# Designing an antibody against an ArsR/SmtB transcription factor

The target is an ArsR/SmtB family transcription factor from Lactobacillaceae, possibly a single domain of it. The site is a largely helical surface with adjoining loops and part of a strand.

Target sequence: MKKQTQATEASINVFKALADPIRLAIIRYLRQHDQALSCGEIGQAMQISKTSGSYHFKILQEAGLITVRKVGREKFVKLDRVTFDHYLIHFWQNL

Starting antibody Fv: VH: QVQLVQSGAEVKKPGSSVKVSCKASGGISLNQPTSWVRQAPGQGLEWMGGIIKSVDFENYAQKFQGRVTITADESSAYMELSSLRSEDTAVYYCATLVKRKGKAVMAYWGQGTLVTVSS VL: DIQMTQSPSTLSASVGDRVTITCRASQNVDDYLAWYQQKPGKAPNLLIYKADNLFTGVPSRFSGSGSGTEFTLTISSLQPDDLATYYCQQGADGNTFGQGTKVEVK

The predicted pose of the binder on its target:
């Protein structure tokens, strides 16, 4: 099997993170509000479990698609548009 | 302030379907998440599912998966329940969620729609 | 699924009494807990969200407490207008309501 490069692995992780209807909805929700939002608010607005929400936020964070800031007991998340621009705008051209 | 108006009571036969509507008025935005909750006579409240139309997402309680479809348009949300049984006789409520202190909660409720399933 | 168990199922109290209703979750729900009041023939009304926050317009005689698996709704001085069924609701794993507590005013 062909060994993947580090740059290829990072790109794969971004696409894996986006390939889920819940994570796409989280991304759309964050984009529509254009600010940091609490994880609790997002999960309840989408009416999904806290465990499911935490799982999805972790995947998005690990792919660099969101940033997380902890304030007290609450986590606030915001889109990282730089990551979207870096990996997605040029995807076709880099194949 | 926020007012949700639901469609009128319905009488249905077993095996049929019902579609209940919920119209927002008084400057309400359909960007707000909407839930559907039912209450059988003399029983408690049961969440069925919800929609957040602005992000094209619906979620359903496992009990209703495959029988319930929740949709929305610019002014209204809809809940359709198929393969009706007598135990589906209930008052069906829509509710909108509002954001408060990092939570989203069912703050505004429609008046309810009685659906009676009888032979 | 997270089950919500309320106690008592029914209580009867006099005007002015302190009333306490408990709600137990089968799993940790942190502070994802709301309380609703439902009067006969009416839709539910939100009373408390995030375990202990009063919703807009709710009288201050209502209060909530707890976190994790055990929660309490307190009515400090019961009024005739408080005749209703009260429901807790968890929002941590979907939405599950307790079976309800019917409060009768003597």
């Amino acid at each position: 099997m062909k060994k993947q490069t580090q740059a290829t692995e990072a790109s794969i992780n971004v696409f894996k993170a986006l390939a889920d209807p819940i994570r796409l909805a989280i991304i759309r929700y964050l984009r529509q509000h254009d600010q940091a939002l609490s994880c609790g608010e997002i999960g309840q607005a989408m009416q999904i479990s806290k465990t499911s929400g935490s799982y999805h936020f972790k995947i998005l964070q690990e792919a660099g698609l969101i940033t997380v800031r902890k304030v007290g007991r609450e986590k606030f998340v915001k889109l990282d548009r730089v990551t979207f621009d870096h990996y997605l705008i040029h995807f076709w051209q880099n194949l | 302030q926020v007012q949700l108006v639901q469609s009128g009571a319905e009488v249905k036969k077993p095996g049929s379907s019902v579609k209940v509507s919920c119209k927002a008025s008084g400057g309400i935005s359909l960007n707000q998440p909407t839930s559907w909750v039912r209450q059988a006579p003399g029983q408690g409240l049961e969440w069925m599912g919800g929609i957040i139309k602005s992000v094209d997402f619906e979620n359903y309680a496992q009990k209703f998966q495959g029988r319930v479809t929740i949709t929305a348009d610019e002014s209204s949300a809809y809940m359709e329940l198929s393969s009706l049984r007598s135990e589906d006789t209930a008052v069906y409520y829509c509710a909108t969620l509002v954001k408060r202190k990092g939570k989203a909660v069912m703050a505004y409720w429609g008046q309810g729609t009685l659906v009676t399933v009888s032979s | 699924d997270i089950q919500m168990t309320q106690s008592p199922s029914t209580l009867s109290a006099s005007v002015g009494d302190r009333v306490t209703i408990t709600c137990r979750a089968s799993q940790n729900v942190d502070d994802y807990l709301a309380w609703y009041q439902q009067k006969p023939g009416k839709a539910p009304n939100l009373l408390i969200y995030k375990a202990d926050n009063l919703f807009t317009g709710v009288p201050s005689r209502f209060s909530g407490s707890g976190s994790g698996t055990e929660f309490t709704l307190t009515i400090s001085s019961l009024q005739p207008d408080d005749l209703a069924t009260y429901y807790c609701q968890q929002g941590a794993d979907g939405n599950t309501f307790g079976q309800g507590t019917k409060v009768e005013v003597k």

All structures and binding effects here come from computation rather than measurement. H: and L: mark the antibody's heavy and light chains, each numbered sequentially; unprefixed residues belong to the target. Each step makes swaps in the best design so far, the incumbent.

## Step 1: H:S54A/H:D56F/H:K99F/H:G102H

In CDR-H2, H:Ser54 hydrogen-bonds to Gln32 and H:Asp56 grazes Arg28. In CDR-H3, H:Lys99 bonds to His33 and salt-bridges Glu41, while the H:Gly102 backbone bonds to Ser38 and Glu41. What verdict describes the predicted effect on binding?

Result: Decline. H:Phe56 rests against Arg28, H:Phe99 against Glu41 and Ala45, and H:His102 bonds to Glu41. These contacts probably cannot repay the lost salt bridge and hydrogen bonds.

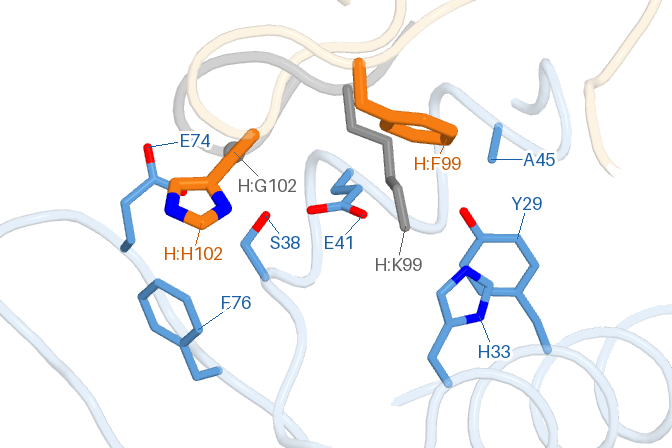
H:G102H/H:K99F near His33, Ser38 and Glu41, with old side chains gray, new ones orange and target residues blue. In every panel, a dashed line is a polar contact in that particular model; some don't hold up in repeat predictions, and the text doesn't count them.

## Step 2: H:V55A/H:F57Y

In CDR-H2, H:Val55 contacts Ala25, Arg28 and Tyr29, and H:Phe57 lies against Ile22, Ala25, Met46 and Ile48. Would these swaps strengthen the modelled grip?

Result: Yes, and both are kept. H:Ala55 still touches Ala25 and Tyr29. H:Tyr57 retains most of the hydrophobic contact and adds a hydrogen bond to the Met46 backbone. That bond may explain the gain, which comes despite lost bonds to Arg28 and Gln47, but neither swap is tested alone.

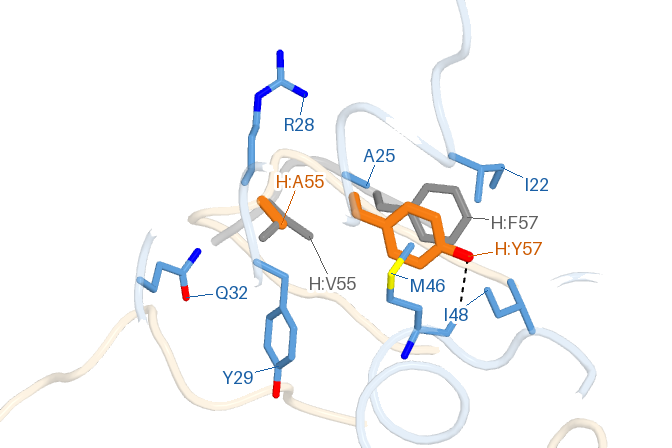
H:F57Y/H:V55A near Ile22, Ala25, Tyr29 and Met46.

## Step 3: H:N31V/H:S54T/H:D56Q/H:N59Y

H:Asn31 in CDR-H1 brushes Gln32, H:Ser54 touches it, and H:Asp56 meets Arg28. H:Asn59 in CDR-H2 bonds to the backbones of Met46 and Gln47. What would you expect to happen to binding?

Result: It probably weakens greatly. The first three positions keep their partners, but H:Tyr59 trades both backbone bonds for one to Ala45. A bulky ring may fit poorly where a compact amide reaches two backbone groups.

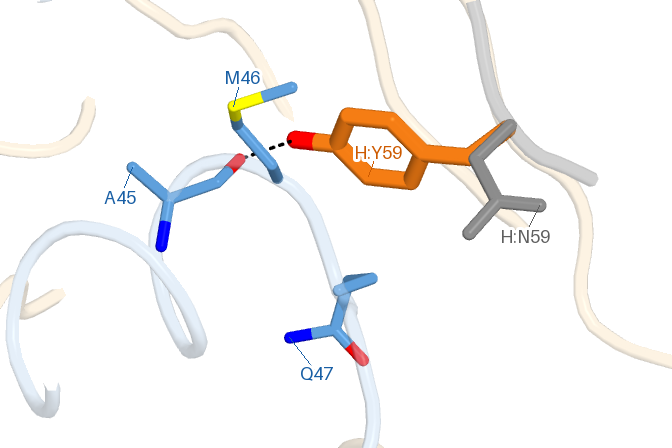
H:N59Y beside Ala45, Met46 and Gln47.

## Step 4: H:K99R

In the incumbent, H:Lys99 lies against Leu37 and Glu41 without a salt bridge. Which is predicted to bind more tightly, variant or incumbent?

Result: The variant, which becomes the incumbent. H:Arg99 contacts His33 and salt-bridges Glu41. Its longer reach and broad guanidinium group probably engage the carboxylate more readily.

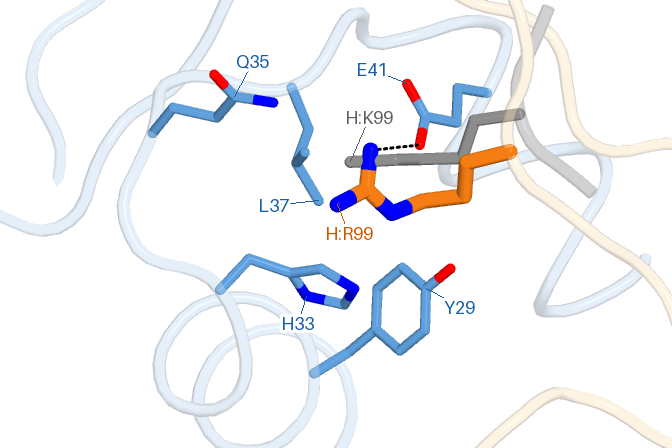
H:K99R near His33, Leu37 and Glu41.

## Step 5: H:D56Q/H:Y57W

H:Asp56 skims Arg28, while H:Tyr57 contacts Ala25 and Met46 and bonds to the latter's backbone. What is the computed change in binding?

Result: None, so the incumbent stays. H:Gln56 leans on Arg28, and H:Trp57 reaches Ile22 while keeping the backbone bond. Either hydrogen-bonding aromatic seems acceptable here.

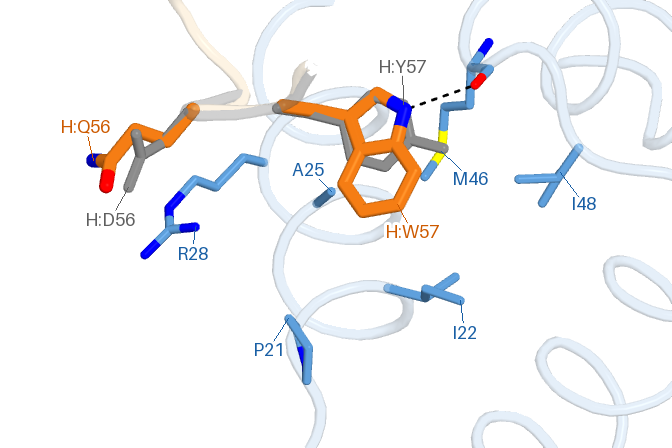
H:Y57W/H:D56Q near Ile22, Ala25, Arg28 and Met46.

## Step 6: H:N31D/H:S54T/L:G91S/L:G94P

H:Asn31 and H:Ser54 bond to Gln32. In CDR-L3, L:Gly91 grazes Gln44 and L:Gly94 grazes Gln47. Would these swaps tighten the predicted grip?

Result: No, it stays roughly where it was, and none is kept. Both Gln32 bonds survive, L:Ser91 bonds to Gln44, and L:Pro94 meets Gln47. Losing the salt bridge from H:Lys103 to Glu74 may offset the additions.

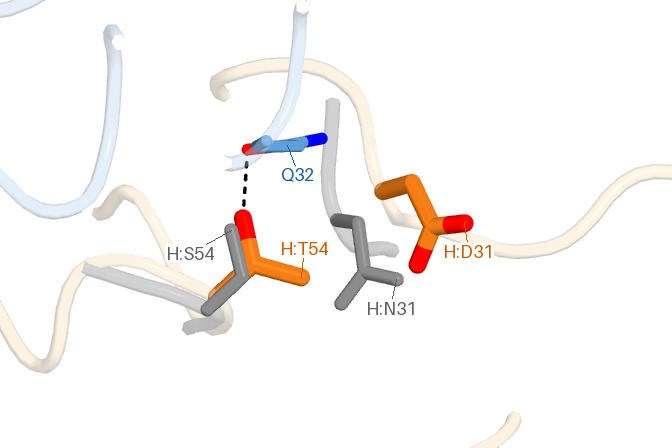
H:S54T/H:N31D beside Gln32.

## Step 7: H:K103R

H:Lys103 in CDR-H3 lies along Gln44 and salt-bridges Glu74. What, if anything, would you expect arginine to do to binding?

Result: Probably strengthen it, and the swap carries forward. H:Arg103 has the same partners, so the contacts do not explain the gain. Guanidinium may simply pair better with the carboxylate.

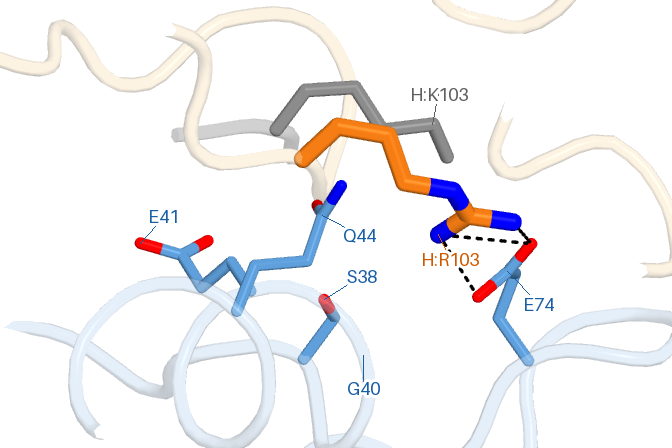
H:K103R near Gln44 and Glu74.

## Step 8: H:D56G/H:Y57F/H:R99P/H:R103K

H:Asp56 touches Arg28, H:Tyr57 bonds to the Met46 backbone, and H:Arg99 and H:Arg103 pair with Glu41 and Glu74. Does the variant or the incumbent bind more tightly in the model?

Result: The incumbent, by far. H:Gly56 has no lasting contact, H:Phe57 lacks the bonding hydroxyl, and H:Pro99 cannot form a salt bridge, though H:Lys103 keeps its own. Several losses probably add up, and proline may also distort the loop.

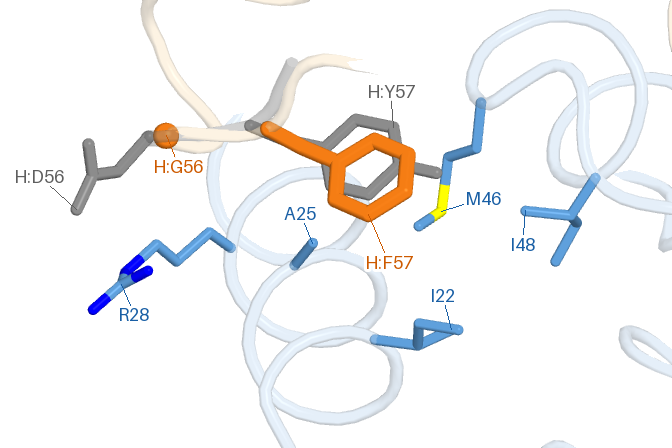
H:Y57F/H:D56G near Ala25, Arg28 and Met46.

## Step 9: H:A55D/L:Y32L/L:G94H/L:N95S

H:Ala55 sits against Ala25, and L:Tyr32 in CDR-L1 covers Gly40 and Gln44. In CDR-L3, L:Gly94 brushes Gln47 and L:Asn95 bonds to it. What word sums up the predicted effect on binding?

Result: Decline, and a steep one. The variant has no reliable bound arrangement, so its contacts cannot be read. A charge pressed against nonpolar Ala25 is one plausible cause.

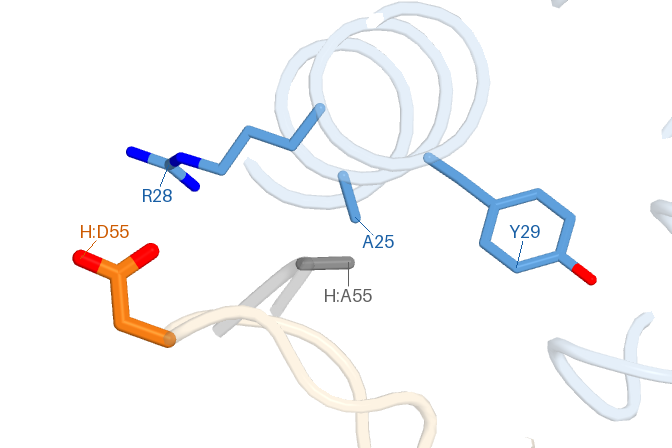
H:A55D overlaid on the earlier design's pose, near Ala25, Arg28 and Tyr29.

## Step 10: H:S54T

H:Ser54 hydrogen-bonds to Gln32. Would threonine strengthen the computed grip?

Result: No, it is about the same, and serine stays. H:Thr54 keeps the bond and adds contact with Gln32, but its extra methyl apparently contributes little.

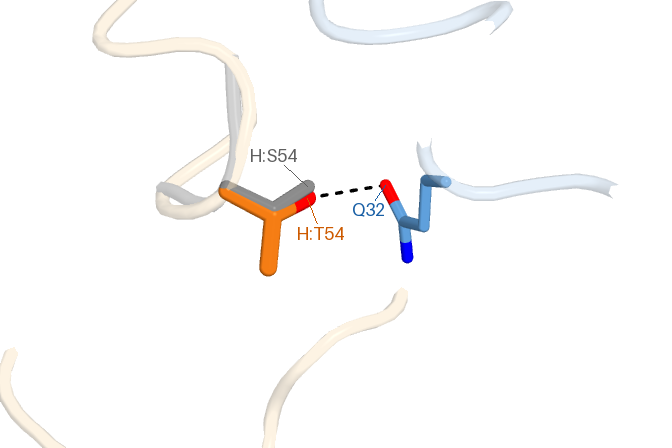
H:S54T beside Gln32.

## Step 11: H:R103D

H:Arg103 contacts Gln44 and salt-bridges Glu74. How would you expect binding to respond?

Result: It probably weakens. H:Asp103 only grazes Glu41 and Gln44, and the bridge is gone. A short acidic side chain likely suits this spot between two glutamates poorly.

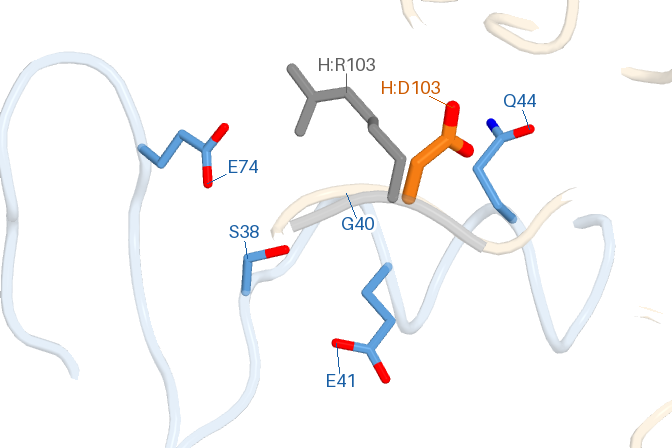
H:R103D near Glu41, Gln44 and Glu74.

## Step 12: H:N31D/H:L97F/L:G94P/L:N95S

The H:Asn31 backbone bonds to Gln32, and H:Leu97 in CDR-H3 skims Gln44 and Ala45. L:Gly94 brushes Gln47, to which L:Asn95 bonds. Which has the tighter predicted binding, variant or incumbent?

Result: The variant, and all four swaps carry forward. H:Asp31 and H:Phe97 touch the target only lightly. L:Pro94 nestles against Gln47 and Ile48, and L:Ser95 bonds to Gln47 through both backbone and side chain. A closer fit to this target loop may be responsible, though no swap is isolated, and H:N31D/L:G94P also appear in step 6 without a net gain.

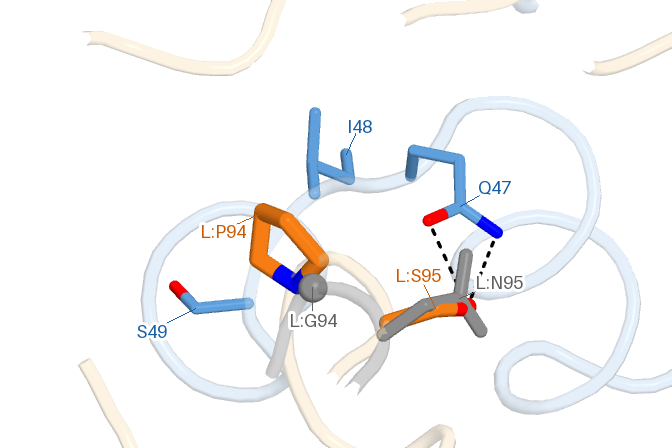
L:G94P/L:N95S beside Gln47, Ile48 and Ser49.

## Step 13: H:G102N/L:S95T

The H:Gly102 backbone bonds to Ser38 and Glu41, and L:Ser95 bonds to Gln47. How does modelled binding change?

Result: Negligibly, so neither swap is kept. L:Thr95 preserves the Gln47 bonds. H:Asn102 loses the Glu41 bond but reaches Phe76, perhaps an even trade.

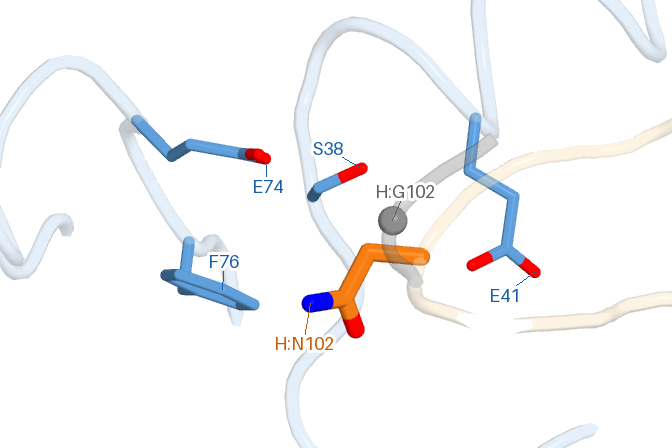
H:G102N near Ser38, Glu41 and Phe76.

## Step 14: L:A92V

L:Ala92 in CDR-L3 touches Lys50, and their backbones share a hydrogen bond. Would valine improve the predicted grip?

Result: No, it holds roughly level, and alanine stays. L:Val92 makes the same contacts, as suits an interaction that probably depends mainly on backbone.

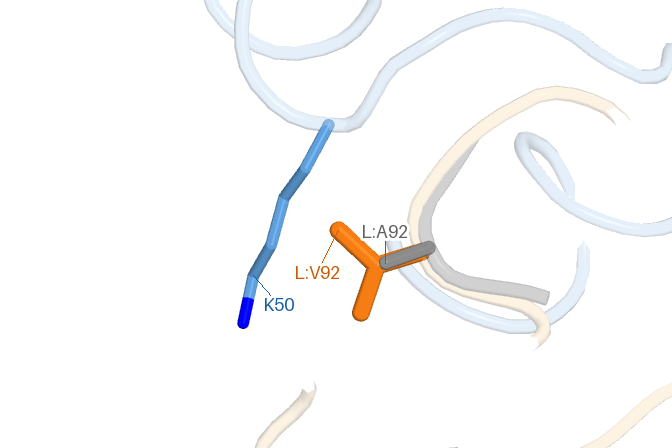
L:A92V beside Lys50.

## Step 15: H:F97L/L:Y32L/L:G91L/L:D93Y

H:Phe97 skims Gln44 and Gln47, and L:Tyr32 spans Gly40, Gln44 and Lys50. In CDR-L3, L:Gly91 grazes Gln44 and L:Asp93 touches Ser49. What effect on binding would you expect?

Result: Probably a weakening. H:Leu97 remains peripheral, L:Leu91 engages Gln44 and Gln47, and L:Tyr93 spreads over Gln47, Ile48 and Ser49. However, L:Leu32 reaches only Gln44, and L:Ala92 loses its bond to Lys50. The loosened hold on Lys50 may outweigh the additions.

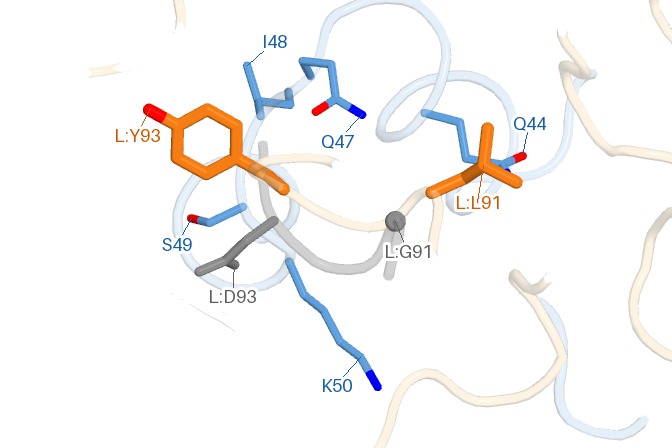
L:D93Y/L:G91L near Gln44, Gln47, Ile48, Ser49 and Lys50.

## Step 16: H:F97A/H:R103T/L:G91A/L:D93Q

H:Phe97 and L:Gly91 lightly touch Gln44, H:Arg103 pairs with Glu74, and L:Asp93 meets Ser49. Is the variant or the incumbent predicted to hold tighter?

Result: The incumbent. L:Ala91 contacts Gln44 and L:Gln93 stays against Ser49, but H:Ala97 falls out of contact and H:Thr103 cannot salt-bridge Glu74. The missing bridge is a likely contributor, echoing step 11.

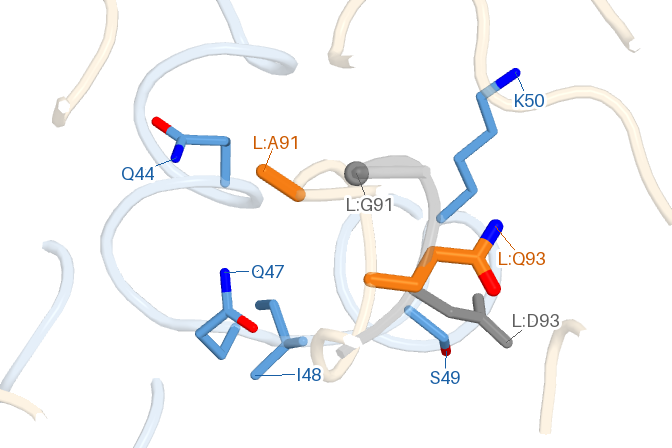
L:D93Q/L:G91A near Gln44 and Ser49.

## Step 17: L:D93Q

L:Asp93 rests against Ser49. What verdict describes the computed effect of this swap on binding?

Result: None, and the incumbent stands. L:Gln93 makes the same contact, so charge seems unimportant here, and the decline in step 16 probably comes from the other swaps.

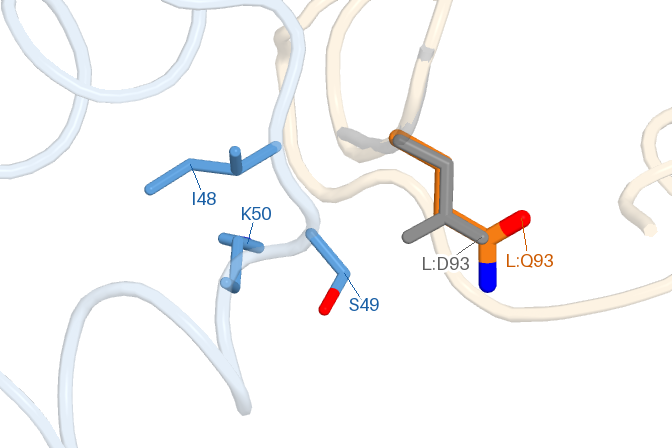
L:D93Q near Ile48, Ser49 and Lys50.

## What this target wants

The best design comes from step 12 and is predicted to bind far better than the start, with a confidently modelled interface. It carries H:N31D/H:V55A/H:F57Y/H:L97F/H:K99R/H:K103R/L:G94P/L:N95S.

Final Fv: VH: QVQLVQSGAEVKKPGSSVKVSCKASGGISLDQPTSWVRQAPGQGLEWMGGIIKSADYENYAQKFQGRVTITADESSAYMELSSLRSEDTAVYYCATFVRRKGRAVMAYWGQGTLVTVSS VL: DIQMTQSPSTLSASVGDRVTITCRASQNVDDYLAWYQQKPGKAPNLLIYKADNLFTGVPSRFSGSGSGTEFTLTISSLQPDDLATYYCQQGADPSTFGQGTKVEVK

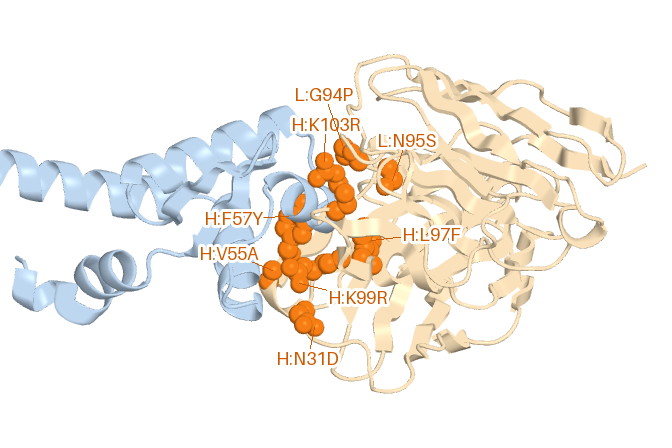
The final complex, with the target pale blue, the binder pale orange and side chains that differ from the start as orange spheres.

Most clearly, the predictions favor arginine at H:99 and H:103, facing Glu41 and Glu74; each outperforms lysine as a single swap.

With less certainty, because these swaps come in groups, they favor a small nonpolar residue at H:55 against Ala25, and an aromatic at H:57 that can bond to the Met46 backbone. The best design also retains asparagine at H:59 for the Met46 and Gln47 backbones, and tyrosine at L:32 across Gly40, Gln44 and Lys50. Proline at L:94 and a small hydroxyl side chain at L:95 fit around Gln47. H:54, L:92 and L:93 tolerate conservative swaps without predicted gain.

The predictions argue against an acid at H:103 and, more tentatively, against an uncharged residue at H:99 or H:103, a charge at H:55, a bulky ring at H:59 or leucine at L:32. Extra contact seldom appears to repay a lost salt bridge.